The target is a putative restriction endonuclease domain-containing protein from Chroococcales.

Target sequence: MCNNQTYEVFSSDLRVWIPEHKRGVYPDVMVITGDAIFNENRQDEIVNPCLIFEVLSPSTSSYDRGDKFLYYRSISYLKEYILVDQVNYFIEHYTKTENNQWLLQEYQDINDMIKLNSIDIDLKISDIYENISITK

Starting nanobody, numbered sequentially rather than by an antibody scheme: QVQLQESGGGLVQAGGSLRLSCAASGSLSIMVRLGWYRQAPGKQRELVAVIALSAINYADSVKGRFTISRDNAKNTVYLQMDSLRPEDTAVYYCNAQNLFNLDQEYWGQGTQVTVSS

Predicted starting complex, target first:
């Protein structure tokens, strides 16, 4: 029997509010399982992403790997964080484990598949790169 | 850019079945949303069935009669339509939305389904 989960997907137009750090951020892509939970009376920011993609640019890669990920880890709903390098074929996939640990898996072969367990899909690395900009 | 092409429409008697296909010119694995919509004469286009990531949803009017599926190896999405009724008569459109470019939706040109009583 198929899972009756619902998903919502948002681009960088929707802000994520991170209460523990008092910060709003705009992920490049985020996925929510079930209904979006909006911060207070706002309709332009949510608190419950389960999966976030960030496409790294030269100007943001340090922040995305560092402080931004620190802020994201305080979101109890967040299960997966995926960093897609814009310069090289390189993806960092962080998955939250049951013991409050994060498992890192790296991908460098465009023929590989990445399994996104929290949303139950598989993506081919080459398909991801065909749909983002690559700085050459 | 992905191009979508529907096929499988036609004339069928009430109670009959049809299977619609939507062939994509590129990979469907990156599509966050794959769906079928329909538009009857004089009516607005309405959702029939959608695959959103791994979730499948149907309009109430077609639940239990229609089945949406996808075959990523063939870059094709299907709509199996059983127990067809005259009110299912419409132009059926395939729709796709890219995970990394949500502002861009792709639509096919549509295929006519006519259900005779």
């Amino acid at each position: 029997m198929c899972n009756n989960q619902t998903y919502e997907v948002f681009s960088s137009d929707l802000r994520v509010w991170i209460p523990e750090h008092k910060r709003g951020v705009y992920p490049d892509v985020m996925v929510i399982t079930g209904d979006a939970i909006f911060n207070e009376n706002r309709q332009d920011e949510i608190v419950n992403p389960c999966l976030i993609f960030e496409v790294l640019s030269p100007s943001t890669s340090s922040y995305d790997r560092g402080d931004k990920f620190l802020y994201y880890r305080s979101i109890s709903y967040l299960k997966e964080y995926i960093l897609v390098d814009q310069v090289n074929y390189f993806i960092e996939h962080y998955t939250k484990t049951e013991n409050n640990q994060w498992l890192l898996q790296e991908y460098q072969d465009i023929n590989d598949m990445i399994k996104l367990n929290s949303i139950d899909i598989d993506l081919k690395i080459s398909d991801i790169y065909e749909n983002i900009s690559i700085t050459k | 850019q992905v191009q979508l092409q529907e096929s499988g429409g036609g004339l069928v008697q009430a109670g009959g079945s049809l299977r619609l296909s939507c062939a994509a010119s590129g990979s469907l694995s990156i599509m966050v949303r794959l769906g079928w919509y329909r538009q009857a004469p004089g009516k607005q286009r309405e959702l029939v069935a959608v695959i959103a990531l791994s979730a499948i949803n149907y309009a109430d009017s077609v639940k239990g009669r229609f089945t949406i599926s996808r075959d990523n190896a063939k870059n094709t999405v299907y709509l199996q339509m059983d127990s067809l009724r005259p009110e299912d008569t419409a132009v059926y459109y395939c729709n796709a939305q890219n995970l990394f470019n949500l502002d861009q939706e792709y639509w096919g040109q549509g295929t006519q389904v006519t259900v005779s009583s």

Every structure and every effect on binding described here came from computation, not from experiment.

## Round 1

With S29Y, I30N, L53V and L102I, the nanobody ranked far worse than the starting baseline and could not be placed reliably. Originally, binder S29 hydrogen-bonded to target D127, while I30, L53 and L102 covered largely hydrophobic surface, including target I128, I121 and V9 respectively. A polar residue at 30 and a shorter one at 53 may have reduced that coverage.

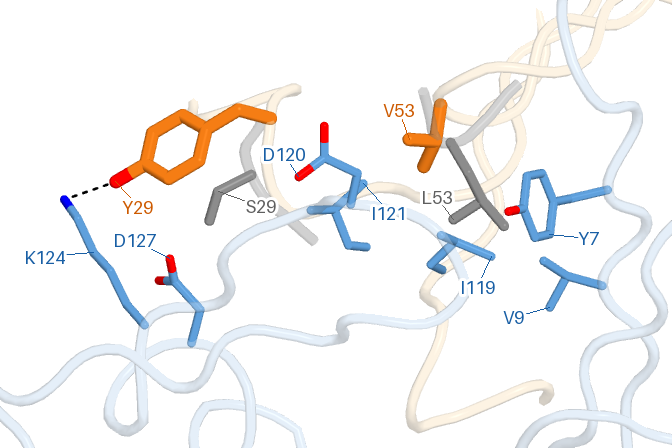
L53V and S29Y near target Y7, V9 and D127, with old side chains gray, new ones orange and target residues blue. Dashes in these pictures mark polar contacts in a single prediction; a bond that most other predictions lack is treated as absent in the text.

## Round 2

S54T alone made predicted binding far weaker. The CDR2 serine had hydrogen-bonded to target Y7 and the backbone of I119, and rested against D120. Threonine keeps the hydroxyl, so its extra methyl may have crowded the site or altered the loop, though the model was too uncertain to tell.

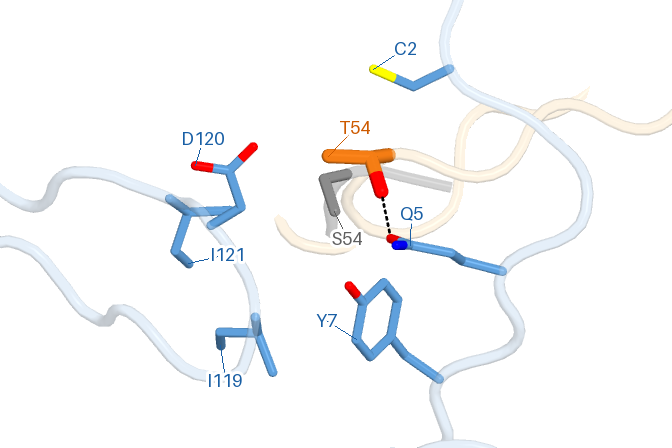
S54T beside target Y7, I119 and D120.

## Round 3

S54N, N98D and Q104E came out far behind in the prediction, with no dependable binding mode. Besides replacing S54, they changed binder N98, which had hydrogen-bonded to target N131, and Q104, which had no lasting contact. Extra negative charge might have been unwelcome near this acidic surface.

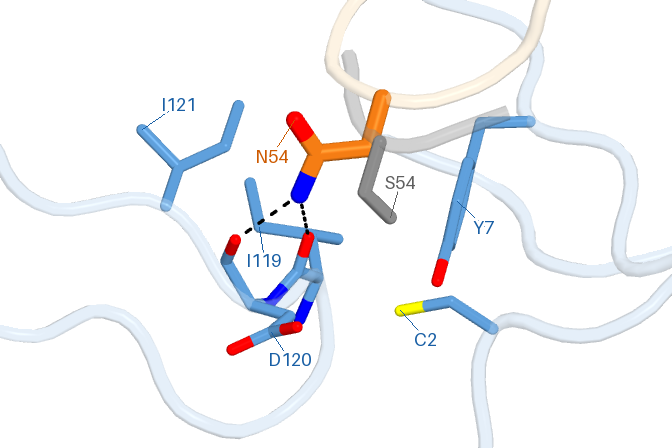
S54N with target Y7, I119 and D120.

## Round 4

The combination of R33N, L53F and S54E also ranked far worse, and its placement was unresolved. Binder R33 had made no consistent contact, whereas L53 had lain in a hydrophobic patch. Glutamate at 54, next to target D120, was a plausible source of repulsion, but it was not tested alone.

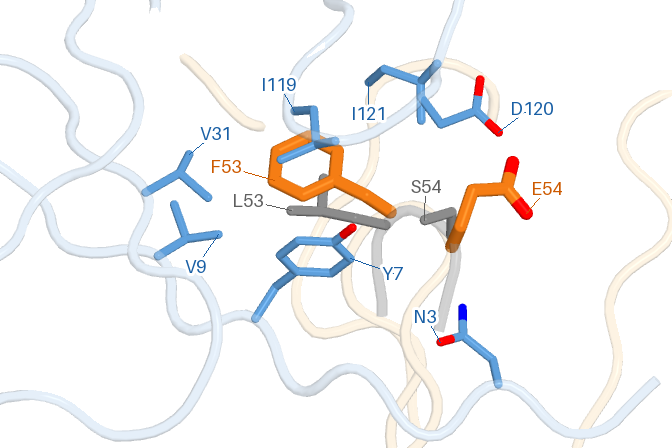
L53F and S54E among target Y7, V9, D120 and I121.

## Round 5

The design carrying S29Y, L99M and F100W was predicted to bind worse. In CDR3, L99 and F100 had both pressed against target V29 and F53, with F100 also reaching I128 and I132. Tryptophan may have been too large there, although no trustworthy model emerged to separate this from replacing S29 or L99.

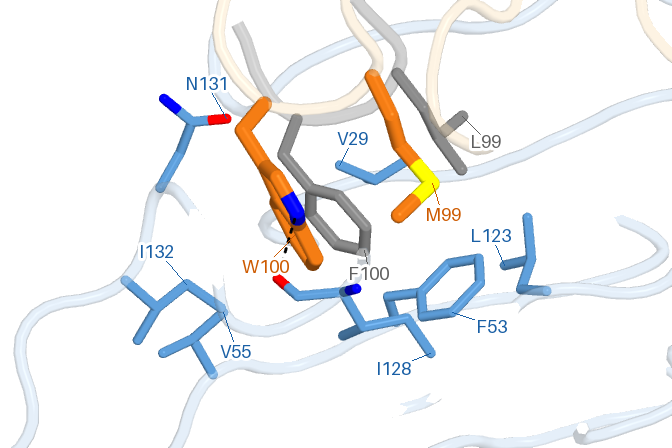
F100W and L99M near target V29, F53 and I128.

## Round 6

L28T, I30T, L53F and L102I together improved the modelled interface, and all were kept in a new baseline. Binder F53 met the same target residues as leucine had (Y7, V9, V31, I119 and I121), perhaps filling the patch more fully with its ring. In CDR1, T30 stayed against target D127 and I128 and added a hydrogen bond to N131, while T28 grazed D127. Binder I102 kept only target V9, and S27 switched its hydrogen bond from target D127 to E130. No single substitution could be credited.

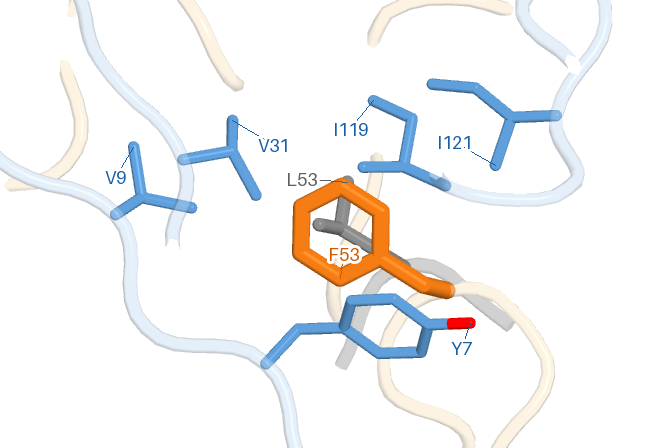
L53F against target Y7, V9, V31, I119 and I121.

## Round 7

Predicted binding was far weaker with S29E, N98H and I102V, and the complex was poorly defined. Binder S29 had hydrogen-bonded to target D127 and the K124 backbone, so glutamate may have set one carboxylate against another. The other substitutions altered the binder's contact points with target N131 and V9.

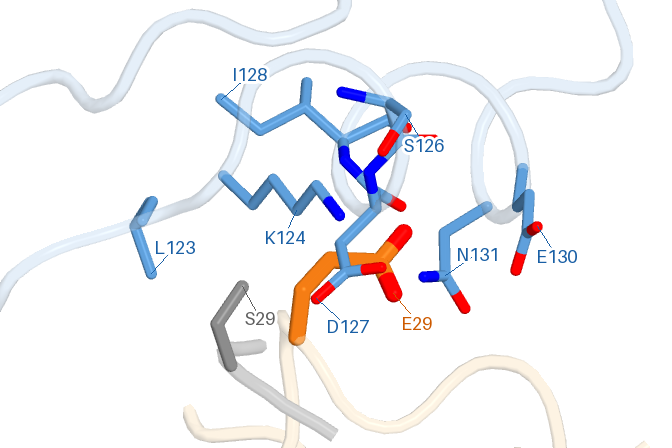
S29E, laid onto the earlier design's pose, near target K124, D127 and E130.

## Round 8

S54T, now on the updated baseline, ranked worse. Serine had sat against target D120 and hydrogen-bonded to it, whereas threonine only brushed N3, Y7 and D120. The branched side chain seemed less able to bring its hydroxyl into position.

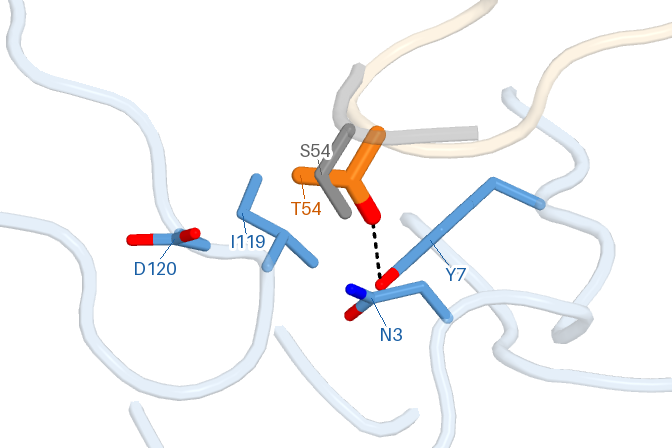
S54T with target N3, Y7 and D120.

## Round 9

S27I, T30N, S54R and L99S fell far behind in the prediction, leaving no credible arrangement. The first three replaced hydroxyls that had bonded to target E130, N131 and D120 respectively. The last removed a leucine from target V9, V29 and F53, a nonpolar surface that serine would probably cover poorly.

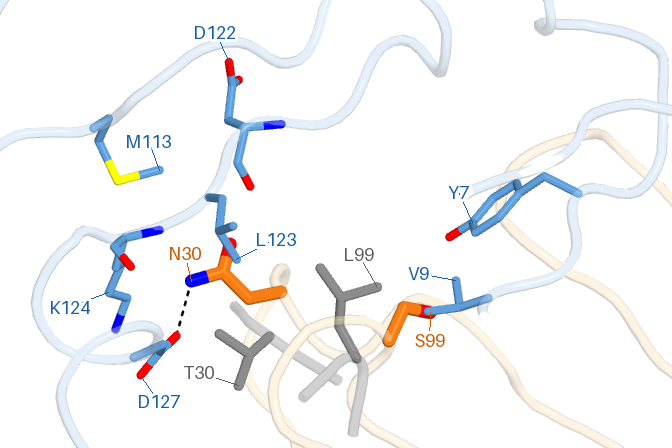
L99S and T30N with target Y7, V9, L123 and D127.

## Round 10

A52V left predicted binding essentially unchanged and was not kept. Both alanine and valine made only glancing contact with target Y7. Binder A55 gained contact with that ring, without evident benefit.

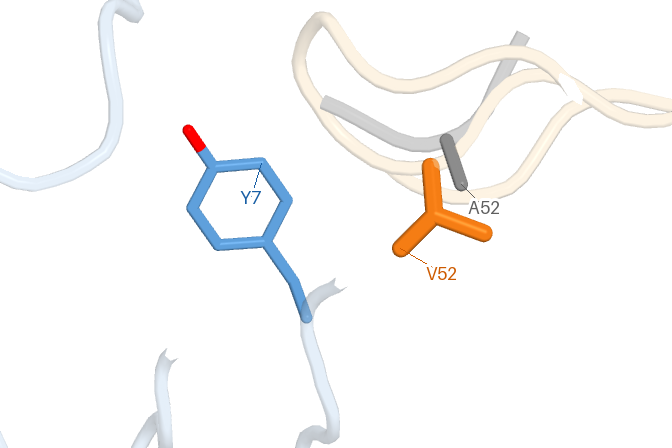
A52V beside target Y7.

## Round 11

A variant with S54Y, N98S, L99Y and F100W ranked far worse and had no convincing placement. Binder S54 and N98 had hydrogen-bonded to target D120 and N131, and L99 and F100 had shared target V29 and F53. Enlarging both of these CDR3 neighbours may have overfilled that site.

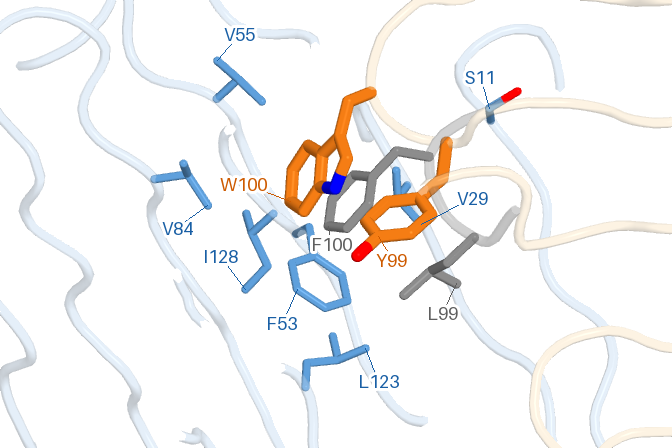
F100W and L99Y near target V29, F53, V55 and I128.

## Round 12

N98L came out ahead in the prediction and became the baseline. Asparagine had hydrogen-bonded to target N131, which leucine merely skimmed. Binder F100 gained contact with target L123, but T30 lost target I128 and N131, and binder F53 lost target V31. The contacts did not readily explain the gain, though leucine may have been easier to shield from water than an amide.

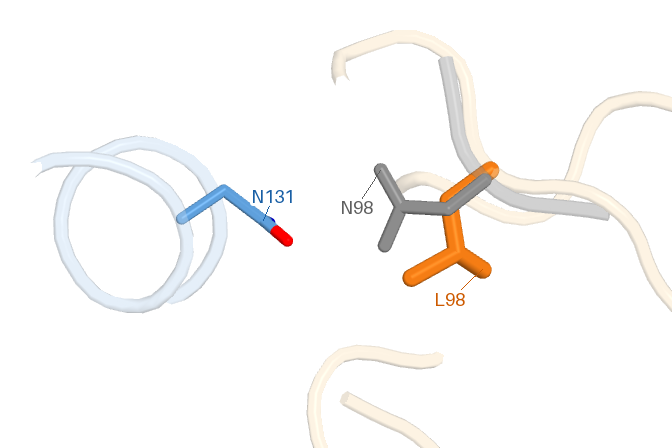
N98L next to target N131.

## Round 13

The modelled interface deteriorated with S54G. In this baseline the serine hydrogen-bonded to the backbone of target Q5, while glycine held no persistent contact. With the threonine results, this suggested that the position suited a small, unbranched hydroxyl side chain, even as its partner varied between models.

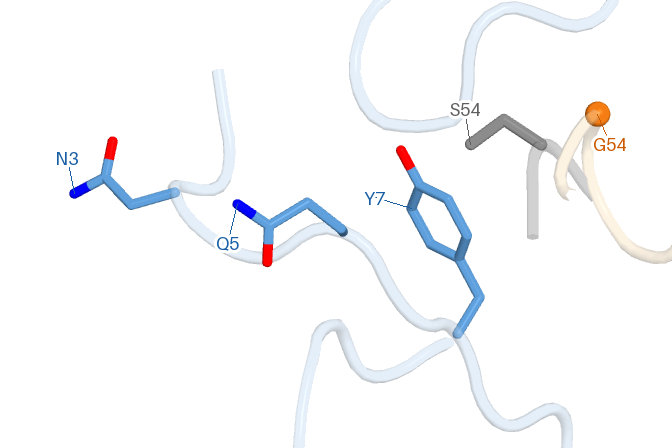
S54G near target N3, Q5 and Y7.

## Round 14

With S29L, V32A and A52V, predicted binding was stronger, and all three entered the baseline. The nanobody shifted on the target. Binder position 29 gave up its hydrogen bonds to target K124 and D127, and position 32 left I121. Instead, binder T28 and T30 bonded to target D127, T28 made a backbone hydrogen bond with E130, and V52 reached V9. Binder L99 moved off target V29 and F53. The gain probably reflected this reseating as a whole, since A52V alone had been neutral on an earlier baseline.

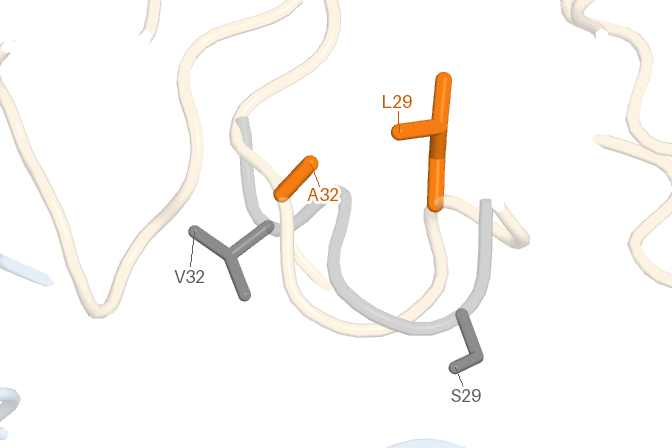
S29L and V32A, with the old binder laid onto the new pose and no target residue close enough to draw.

## Round 15

S27F, N57P and L98S ranked worse. Binder F27 lay against target N131 but lacked serine's hydrogen bond to it, and S98 only grazed N131 where leucine had made firmer contact. Position 57 stayed off the target. Binder T28 also lost its bonds to target D127 and E130, and S54 its bond to Y7, suggesting a loosened polar network.

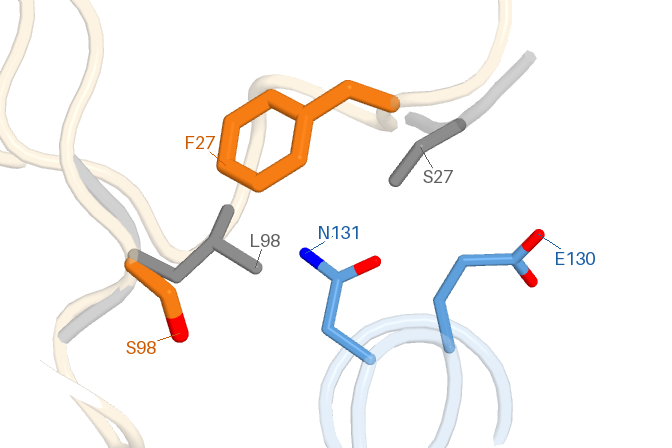
S27F and L98S beside target E130 and N131.

## Round 16

Together, R33K, A55G, L98I and F100Y were predicted to bind worse. Binder K33 kept the hydrogen bond to the target V9 backbone, and I98 still met N131. G55 retained its backbone bond to target Y7 but lost alanine's nonpolar contact. Y100 kept target V29, V55 and I132 while losing F53 and I128, perhaps because its hydroxyl was ill suited to so hydrophobic a pocket.

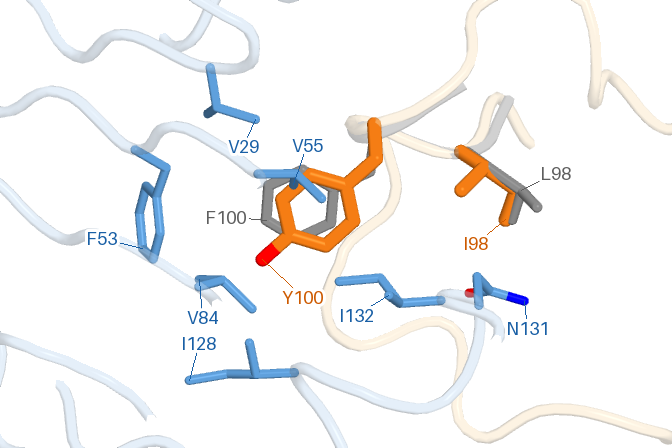
F100Y and L98I among target V29, F53, I128 and N131.

## Round 17

M31S, F53P, Y58R and F100Y made predicted binding far weaker, and the orientation became uncertain. Binder M31 had covered target I128, and binder F53 had spanned Y7, V9, I119, I121 and L123. Serine and proline would probably leave much of that surface bare. F100Y again altered the pocket residue, while Y58 had made no stable contact.

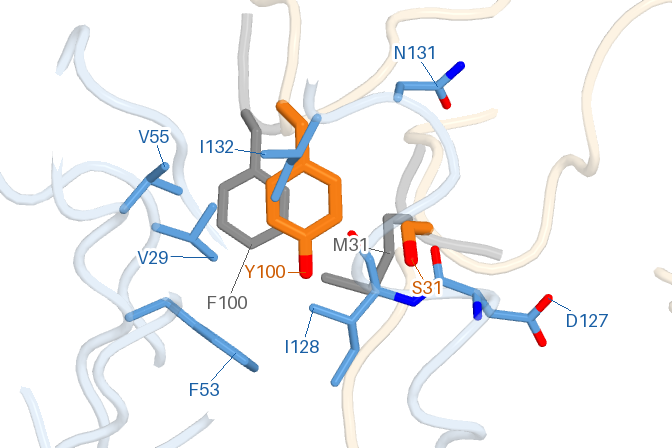
F100Y and M31S, laid onto the earlier design's pose, near target V29, F53 and I128.

## Round 18

S27Q, T30R, F53I and Y58K ranked far worse. Binder Q27 preserved the hydrogen bond to target N131, and K58 remained uninvolved. Despite its complementary charge, R30 only leaned on target D127, without threonine's hydrogen bond. Binder I53 retained just I121 of the broad target patch. Binder T28, M31 and L99 also lost links to target D127, I128 and S11 respectively, suggesting disruption across the interface.

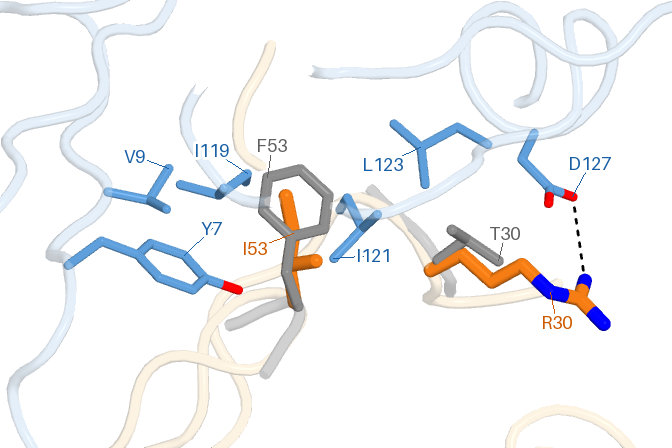
F53I and T30R with target Y7, V9, I121 and D127.

## What the predictions favor

The best design came from round 14 and carried L28T, S29L, I30T, V32A, A52V, L53F, N98L and L102I. It ranked far better than the start, with a confidently modelled interface.

Final sequence: QVQLQESGGGLVQAGGSLRLSCAASGSTLTMARLGWYRQAPGKQRELVAVIVFSAINYADSVKGRFTISRDNAKNTVYLQMDSLRPEDTAVYYCNAQLLFNIDQEYWGQGTQVTVSS

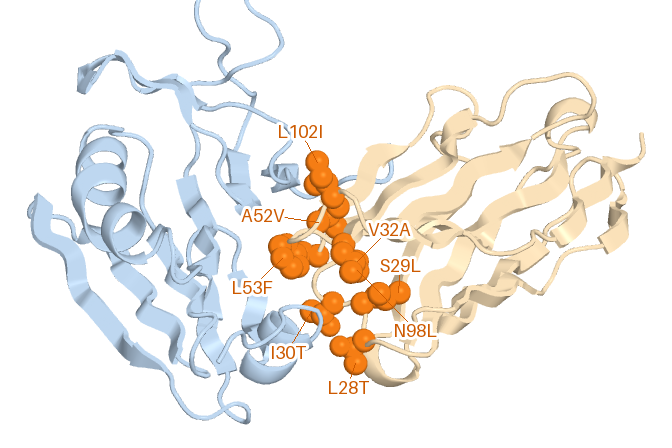
The final complex, with the target pale blue, the binder pale orange and side chains that differ from the start as orange spheres.

The predictions favor two phenylalanines as hydrophobic anchors: binder F53 on target Y7, V9, I119, I121 and L123, and binder F100 among target V29, F53, V55, I128 and I132. Nonpolar side chains support them, with binder M31 on target I128, V52 and L99 on V9, A55 on Y7, and leucine rather than asparagine at 98, beside N131.

At the polar edges, the models favor small hydroxyl residues: binder T28 and T30 for target D127, S27 for N131, and S54 for Y7. They disfavor threonine or glycine at 54, each tested alone. With less certainty, because these came in combinations, they argue against smaller side chains at 53, tyrosine or tryptophan at 100, and acidic residues near target D120 or D127.